Q: What is the target?

A: A bacterial transcriptional regulator of the TetR family.

Q: Where does the binder sit?

A: On a mostly helical surface with a small nonpolar patch ringed by charged side chains. All structures and binding outcomes here are predicted from modelled complexes, not measured.

Q: The target sequence is: MASTTKQRLLDTGLSMLLKHGYHDLGIQALLEATHVPKGSFYHHFTNKEDFALQVIDEYMQEVHAGLDASLGDSRLSPLQRVRAFFELSREKYRREGYMGCLLGGLGQELAGVSEGFRRRIQSCFVAIVDRLTACLEEARQRGEIDREADPRELADLLLDCWEGAALRSRLKRDPAPLNAMLDFYFTAVVTR

The starting binder, a 63-residue minibinder and our first reference, is: FFAEKDREEARKIRDELGMDLDNNELRKVYFIYMLLLIRNGEDLSKSELMKEVREYLEELKKQ

Predicted structure:
């Protein structure tokens, strides 16, 4: 099925936000890159902020689809499902040229200057942590993780380490920080 | 999906499956395909991978 004009704008906007950040995003440059008239843009989006918030929402739909595909894999143990999500994310980053995580990048750029973006990005991270926590709780109950471990604390740590590794991987243009973090986390941090 | 080539590949998978999928379903199917490639890539033909994708989808529907 062919992409809608709105979807083309969102997809291109996501790429531009990853590459250039919010403040350097130009609506005119977006329109030129997508061959979309200005009137069509404002038919779908009130302004630049509204556009970027909808890009974040679209990105989160993609994140949830990845979580569904990995955390829903009944053929894997719960701990293997959690690892699978990050292996999927690493492969996606490889295909994109190691541009890092949209949420981490925009969070660092915007948290001090826009309460709207701060709250939205925070809620995105909470949603991810909640889903990881549920799966890590299952892992604990099945004996894959120490009975004394705190699944929420482990999920927070995993995501925090991933975001740091994603930044370093972008700077290095290679997966080594992501590889090292996953290997360490799943062999040394969550051991039984 | 960031790149048009990934969206094109996802559409080819949809067409091979013969399924009418909305955008979110298509994303999920493509991520399932990527996970299978990560685990099995060099060891399976395209036909075998598509069979595995169908089986995975059927298992998800039963949940």
């Amino acid at each position: 099925m062919a992409s809608t004009t709105k979807q083309r704008l969102l997809d291109t906007g996501l790429s531009m936000l990853l590459k250039h950040g919010y403040h350097d995003l130009g609506i005119q440059a977006l329109l030129e890159a997508t061959h979309v008239p200005k009137g069509s843009f404002y038919h779908h989006f009130t302004n630049k902020e509204d556009f970027a918030l909808q890009v974040i929402d679209e990105y989160m739909q993609e994140v949830h689809a990845g979580l569904d595909a990995s955390l829903g894999d009944s053929r894997l143990s719960p701990l293997q499902r959690v690892r699978a999500f990050f292996e999927l994310s690493r492969e996606k980053y490889r295909r994109e040229g190691y541009m890092g995580c949209l949420l981490g990048g925009l969070g660092q750029e915007l948290a001090g200057v826009s309460e709207g973006f701060r709250r939205r990005i925070q809620s995105c991270f909470v949603a991810i942590v909640d889903r990881l926590t549920a799966c890590l709780e299952e892992a604990r109950q099945r004996g894959e993780i120490d009975r004394e471990a705190d699944p929420r604390e482990l999920a927070d740590l995993l995501l925090d380490c991933w975001e740091g590794a994603a930044l370093r991987s972008r700077l290095k243009r290679d997966p080594a920080p992501l590889n090292a973090m996953l290997d360490f986390y799943f062999t040394a941090v969550v051991t039984r | 999906f960031f790149a048009e080539k990934d969206r094109e590949e996802a559409r080819k998978i949809r067409d091979e499956l013969g399924m009418d999928l909305d955008n979110n379903e298509l994303r999920k199917v493509y991520f399932i395909y990527m996970l299978l490639l990560i685990r099995n890539g060099e060891d399976l033909s395209k036909s075998e991978l598509m069979k595995e994708v169908r089986e995975y989808l059927e298992e998800l529907k039963k949940q």

Is my colleague right that the binder variant R14E/M34Q binds more poorly than the reference?

A: No, predicted binding is comparable, so the reference stays. Binder position 14 hardly reaches the target. M34 lies against target L88, E91, K92 and R95, whereas Q34 keeps only R95, adding a hydrogen bond that may compensate.

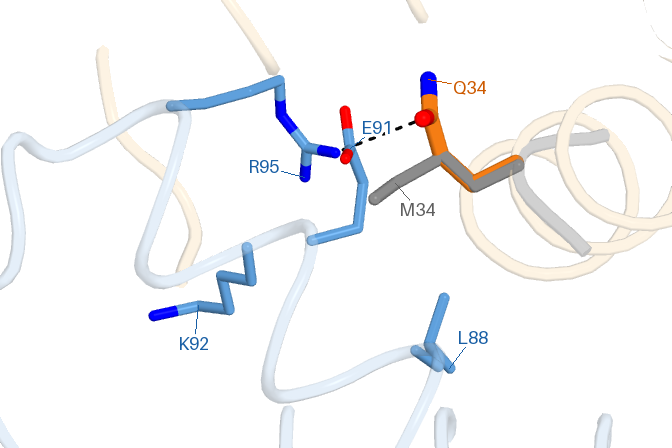
M34Q beside target L88, E91, K92 and R95, with the old side chain gray, the new one orange and target residues blue. Dashes in these pictures mark polar contacts in a single prediction; the description keeps to bonds found in a majority of the models.

Q: True or false: E9W/Y30F binds less tightly than the reference.

A: True, it is predicted to bind less tightly. Binder E9 forms a salt bridge with target R95, and Y30 hydrogen-bonds to it. Both replacements merely graze that arginine, which probably misses its polar partners.

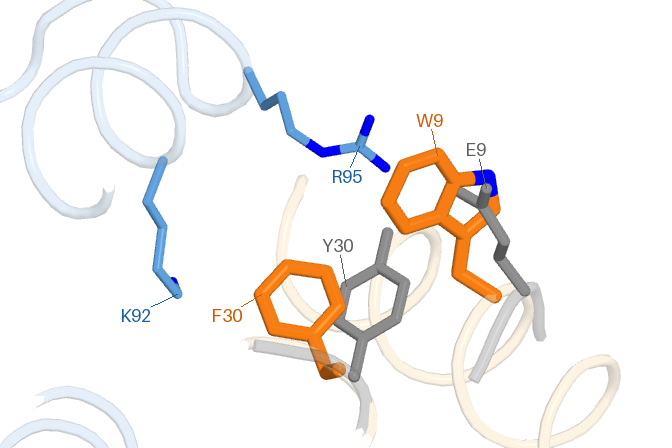
Y30F and E9W near target K92 and R95.

Q: Is E9D/L60F a neutral change?

A: Yes, in the prediction. The shorter D9 loses target R95, while F60, on the binder's third helix, adds target D68 to leucine's contact with G72. The salt bridge from position 9 seems dispensable.

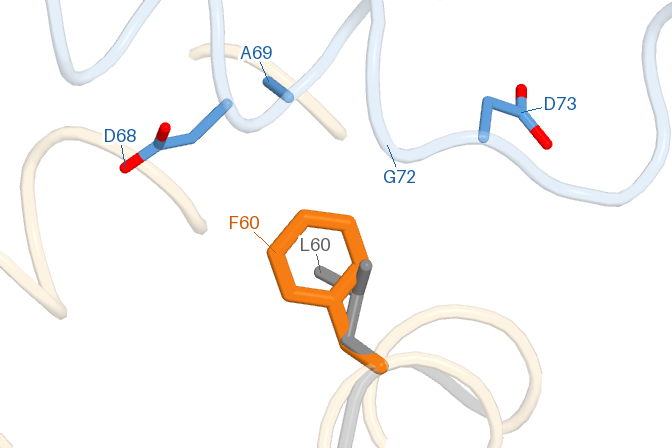
L60F with target D68, A69, G72 and D73.

Q: Categorise M19I/M34Q: affinity-enhancing, affinity-reducing or affinity-neutral.

A: Affinity-neutral, as modelled. Binder loop position 19 makes no lasting contact either way. Q34 again trades methionine's packing for a hydrogen bond to target R95.

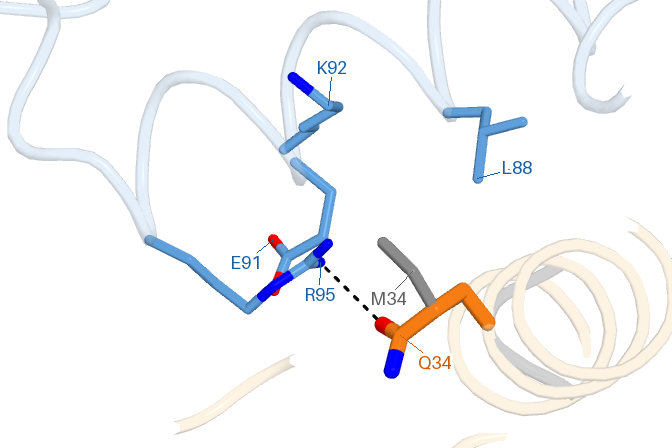
M34Q with target L88, E91, K92 and R95.

Q: My colleague expects K28L/F31I to bind more poorly. Does it?

A: Yes, the prediction agrees. On the binder's second helix, L28 gives up lysine's salt bridge to target D68. F31 spans target E62, A65, G66, L88 and K92, but the smaller I31 misses E62 and K92. Either loss could matter.

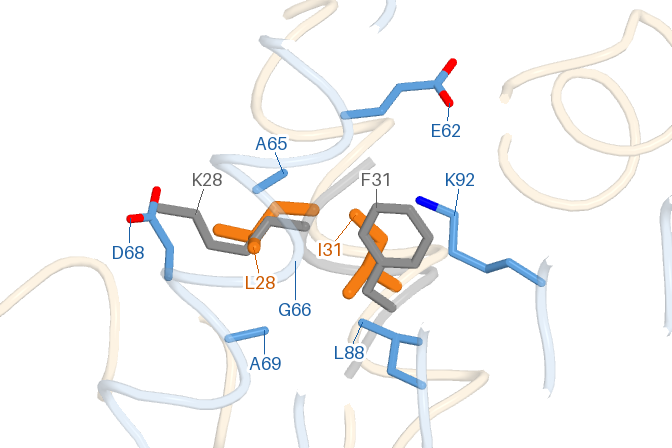
F31I and K28L with target E62, A65, G66, D68, A69, L88 and K92.

Q: True or false: K28R/I38Y binds less tightly.

A: True, and the predicted drop is large. In the reference, K28 pairs with target D68 and I38 rests on target E91. The variant cannot be placed reliably, so there are no new contacts to explain it. Crowding by the larger side chains is only a guess.

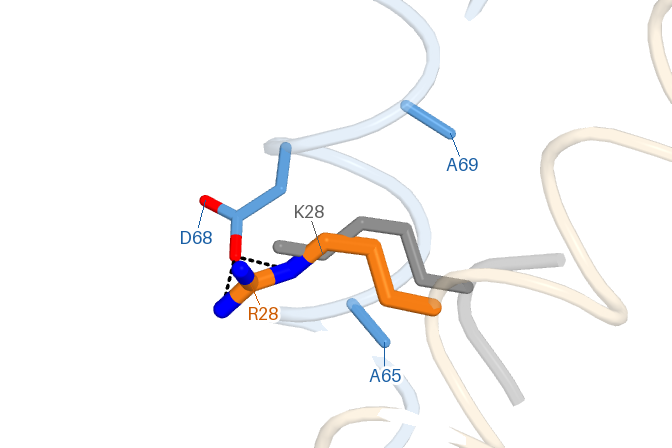
K28R with target A65, D68 and A69.

Q: Is Y30R/I32S neutral for binding?

A: No, it is predicted to be detrimental. R30 trades tyrosine's hydrogen bond to target R95 for a salt bridge with target E62, and S32 loses most of isoleucine's contact with target A69. The binder shifts, and the new charge pair apparently cannot make up the losses.

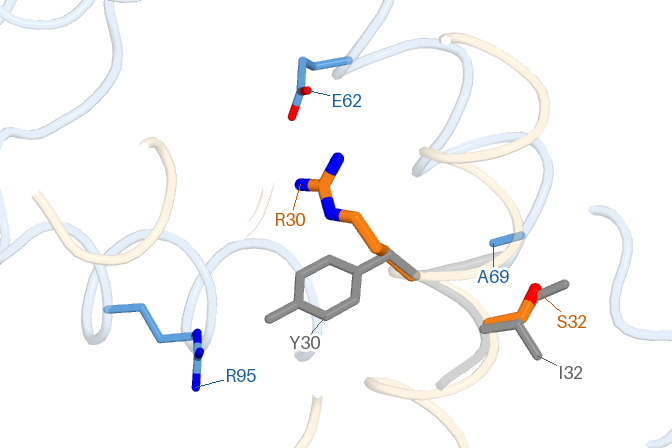
Y30R and I32S with target E62, A69 and R95.

Q: Does F1Y/I38V enhance affinity, reduce it or leave it unchanged?

A: It reduces predicted affinity. The binder's first residue loses its backbone hydrogen bond to target E62. V38 still meets target E91, but binder L35 comes away from target A69 and L88, suggesting looser central packing.

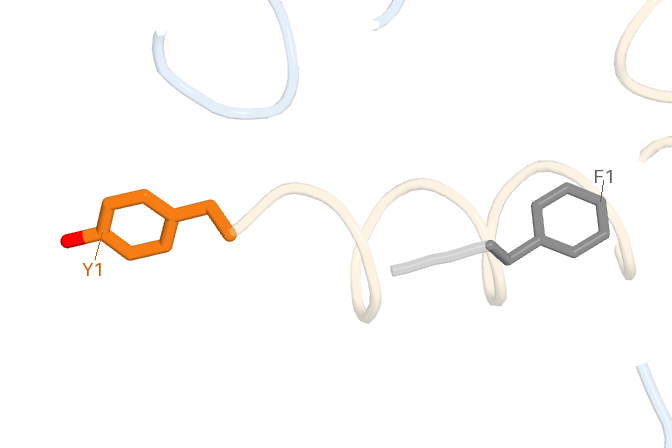
F1Y, with the old binder laid onto the new pose and no target residue near enough to draw.

Q: Does R7T/N24D bind more poorly, as my colleague thinks?

A: No, computed binding is similar. T7, on the binder's first helix, loses arginine's salt bridge to target D11, seemingly at little cost. Position 24 only brushes target Q61 in both versions.

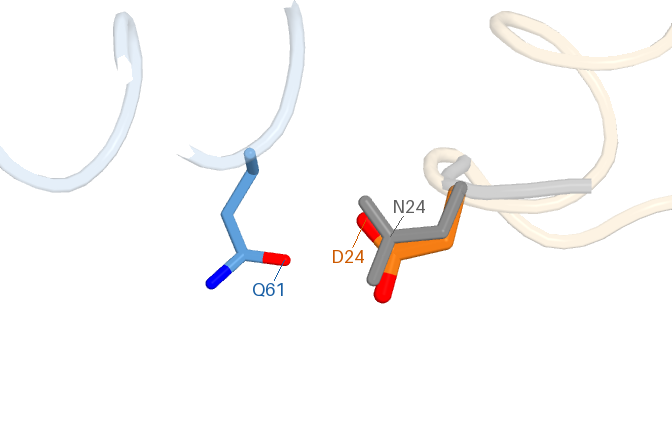
N24D beside target Q61.

Q: True or false: R14G/E59D binds less tightly.

A: False; predicted binding is roughly equal. G14 gives up only a faint contact with target M1. Where E59 skims target S74, D59 forms a salt bridge with target R75, without evident benefit.

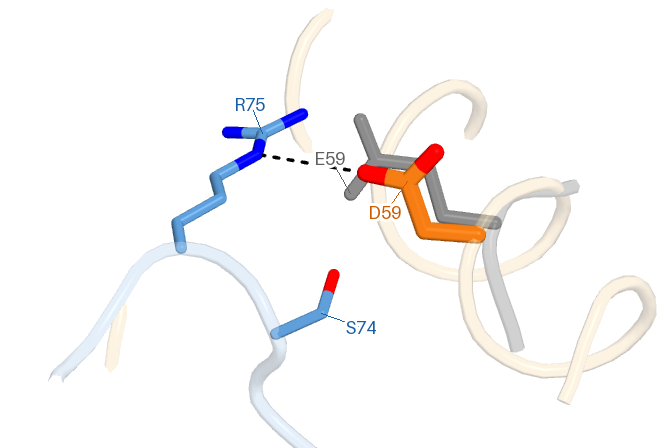
E59D with target S74 and R75.

Q: Is F1Y/R7K neutral?

A: Yes, it is modelled as neutral. K7 preserves the salt bridge to target D11. Here Y1 keeps the backbone bond to target E62 and settles against target L14, S15 and E96, while binder F2 loses some packing. Tyrosine can evidently fit, which casts suspicion on I38V in the earlier pairing.

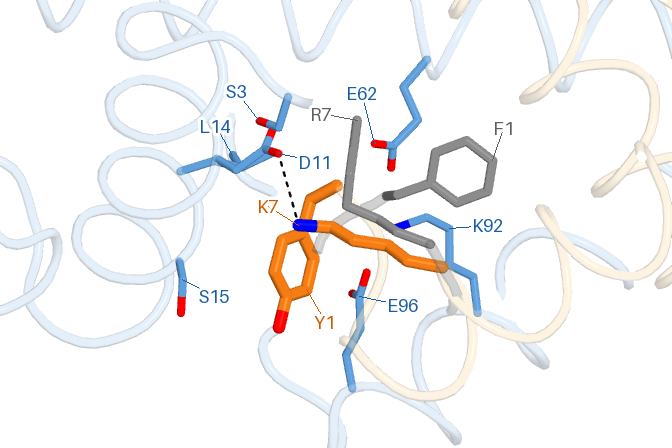
F1Y and R7K with target S3, D11, L14, S15, E62, K92 and E96.

Q: How would you categorise F31Y/E59D?

A: Affinity-enhancing in the prediction, and it becomes the reference. Y31 retains phenylalanine's packing and adds a hydrogen bond to target K92, while D59 again pairs with target R75. E59D brings no gain alongside R14G, which points toward the tyrosine without isolating it.

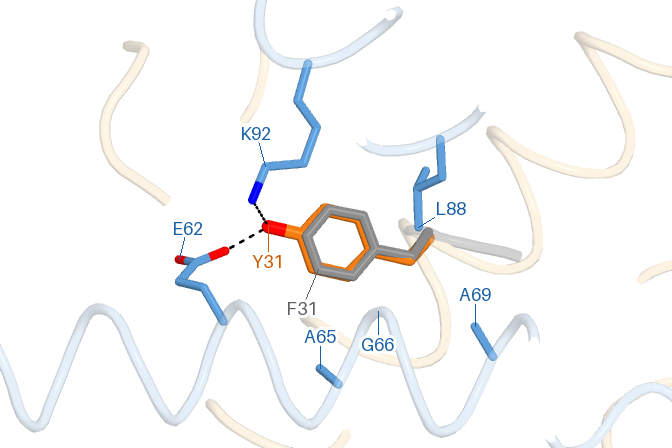
F31Y with target E62, A65, G66, A69, L88 and K92.

Q: My colleague thinks D6N/I38N binds more poorly than this reference. Is that so?

A: Yes, predicted binding is weaker. N6 loses aspartate's salt bridge to target R95, and N38 scarcely reaches target E91, where isoleucine rests. Binder L35 also leaves target A84, so lost charge pairing and lost packing are both plausible causes.

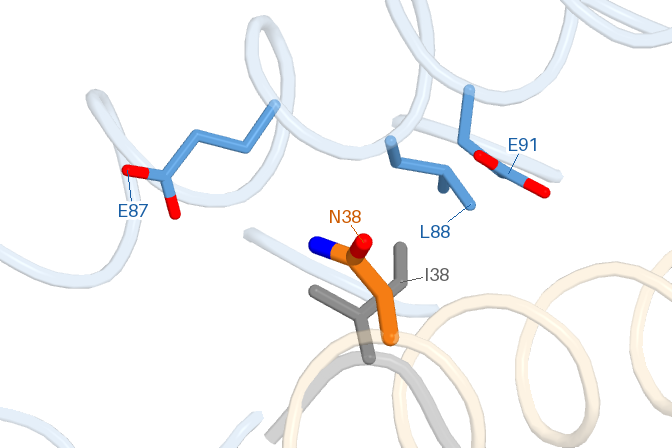
I38N with target E87, L88 and E91.

Q: True or false: N23D/Y31F binds less tightly.

A: False; the two are computed to bind about equally. D23 puts a negative charge near target E58, where asparagine is peripheral. F31 keeps the packing but loses the hydrogen bond to target K92, so the ring probably matters more than the hydroxyl.

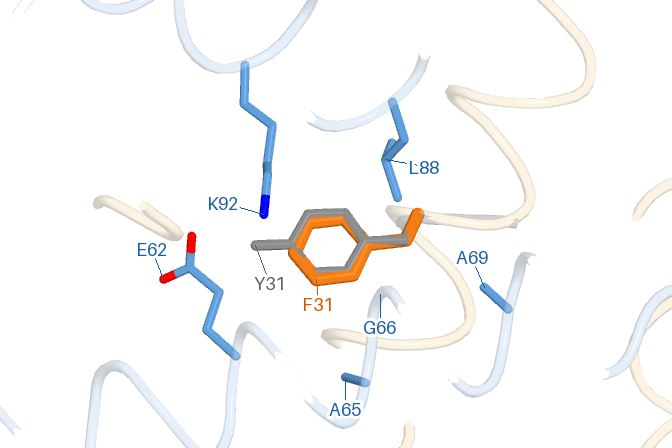
Y31F with target E62, A65, G66, A69, L88 and K92.

Q: Is N23D/Y56R a neutral change?

A: No, it is predicted to be beneficial, and both substitutions carry forward. D23 makes no persistent contact. Y56 hydrogen-bonds to the backbone of target A69 and lies against target D73, whereas R56 forms a salt bridge with D73, despite the like charge of target R75 nearby. That pairing is the likelier cause, though it is not tested alone.

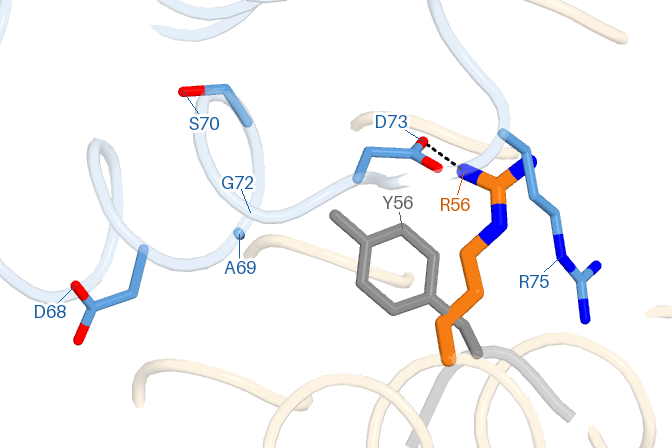
Y56R with target D68, A69, S70, G72, D73 and R75.

Q: Which category fits F1M/R27K?

A: Affinity-enhancing, as computed, making it the new reference. Binder M1 nestles against target L14, S15 and E96, with a backbone hydrogen bond to E96, while binder F2 takes over the one to target E62. K27 keeps arginine's packing and its salt bridge to target E58, but drops that to E62. The rearranged terminus may help, but the two effects cannot be separated.

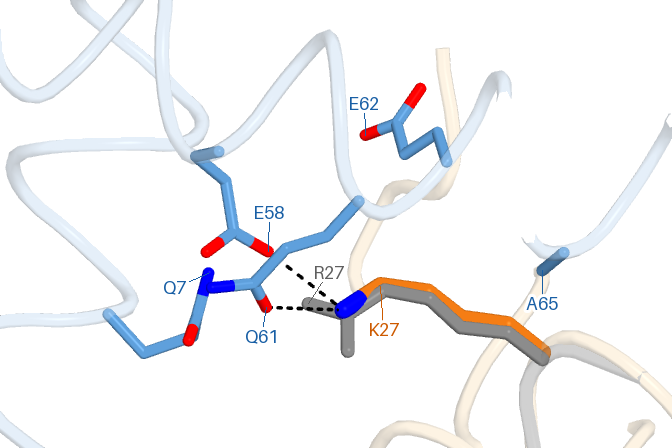
R27K with target Q7, E58, Q61, E62 and A65.

Q: Is my colleague right that K28I/I32T binds more poorly?

A: Yes, according to the prediction, so the reference stands. I28 still lies against target A65 and D68 but cannot form lysine's salt bridge, and T32 largely loses target A69. Binder L60 also leaves target D68 and G72, suggesting that this edge loosens.

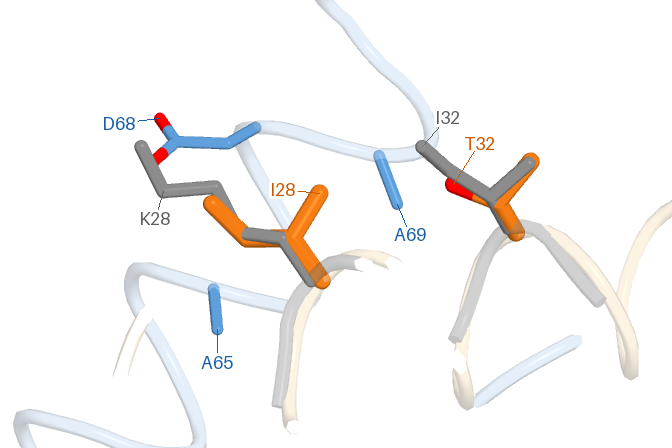
K28I and I32T with target A65, D68 and A69.

Q: Which design is best overall?

A: The one carrying F1M/N23D/R27K/F31Y/Y56R/E59D. Its interface is confidently modelled, and it is predicted to bind far better than the start.

Its sequence is: MFAEKDREEARKIRDELGMDLDDNELKKVYYIYMLLLIRNGEDLSKSELMKEVRERLEDLKKQ

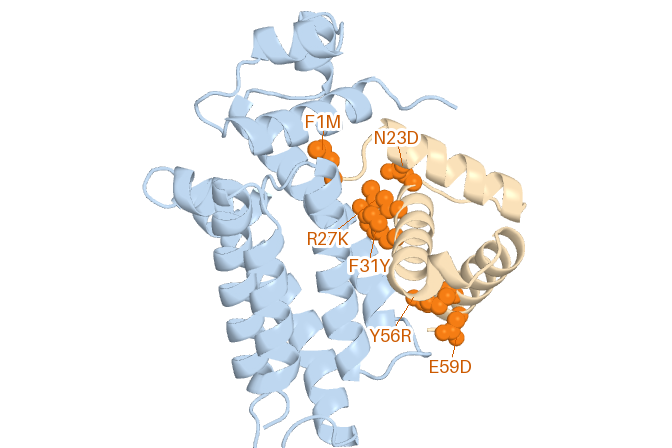
The final complex, with the target pale blue, the binder pale orange and side chains that differ from the start as orange spheres.

Q: What does this target want from a binder?

A: The predictions favor a central helix with an aromatic ring at binder position 31, isoleucine at 32 and 38, and leucine at 35, together covering target A65, G66, A69, A84, L88 and E91. Position 34 accepts methionine or glutamine.

Around that core, they favor binder K27 toward target E58, K28 toward target D68, R56 toward target D73, and Y30 hydrogen-bonding to target R95. Methionine at binder position 1 suits the patch at target L14, while positions 7, 14, 19 and 24 appear tolerant.

They argue against replacing binder K28, Y30 or I38, shrinking the ring at 31, or putting a small polar residue at 32. Because the substitutions come in pairs, each of these preferences remains an inference.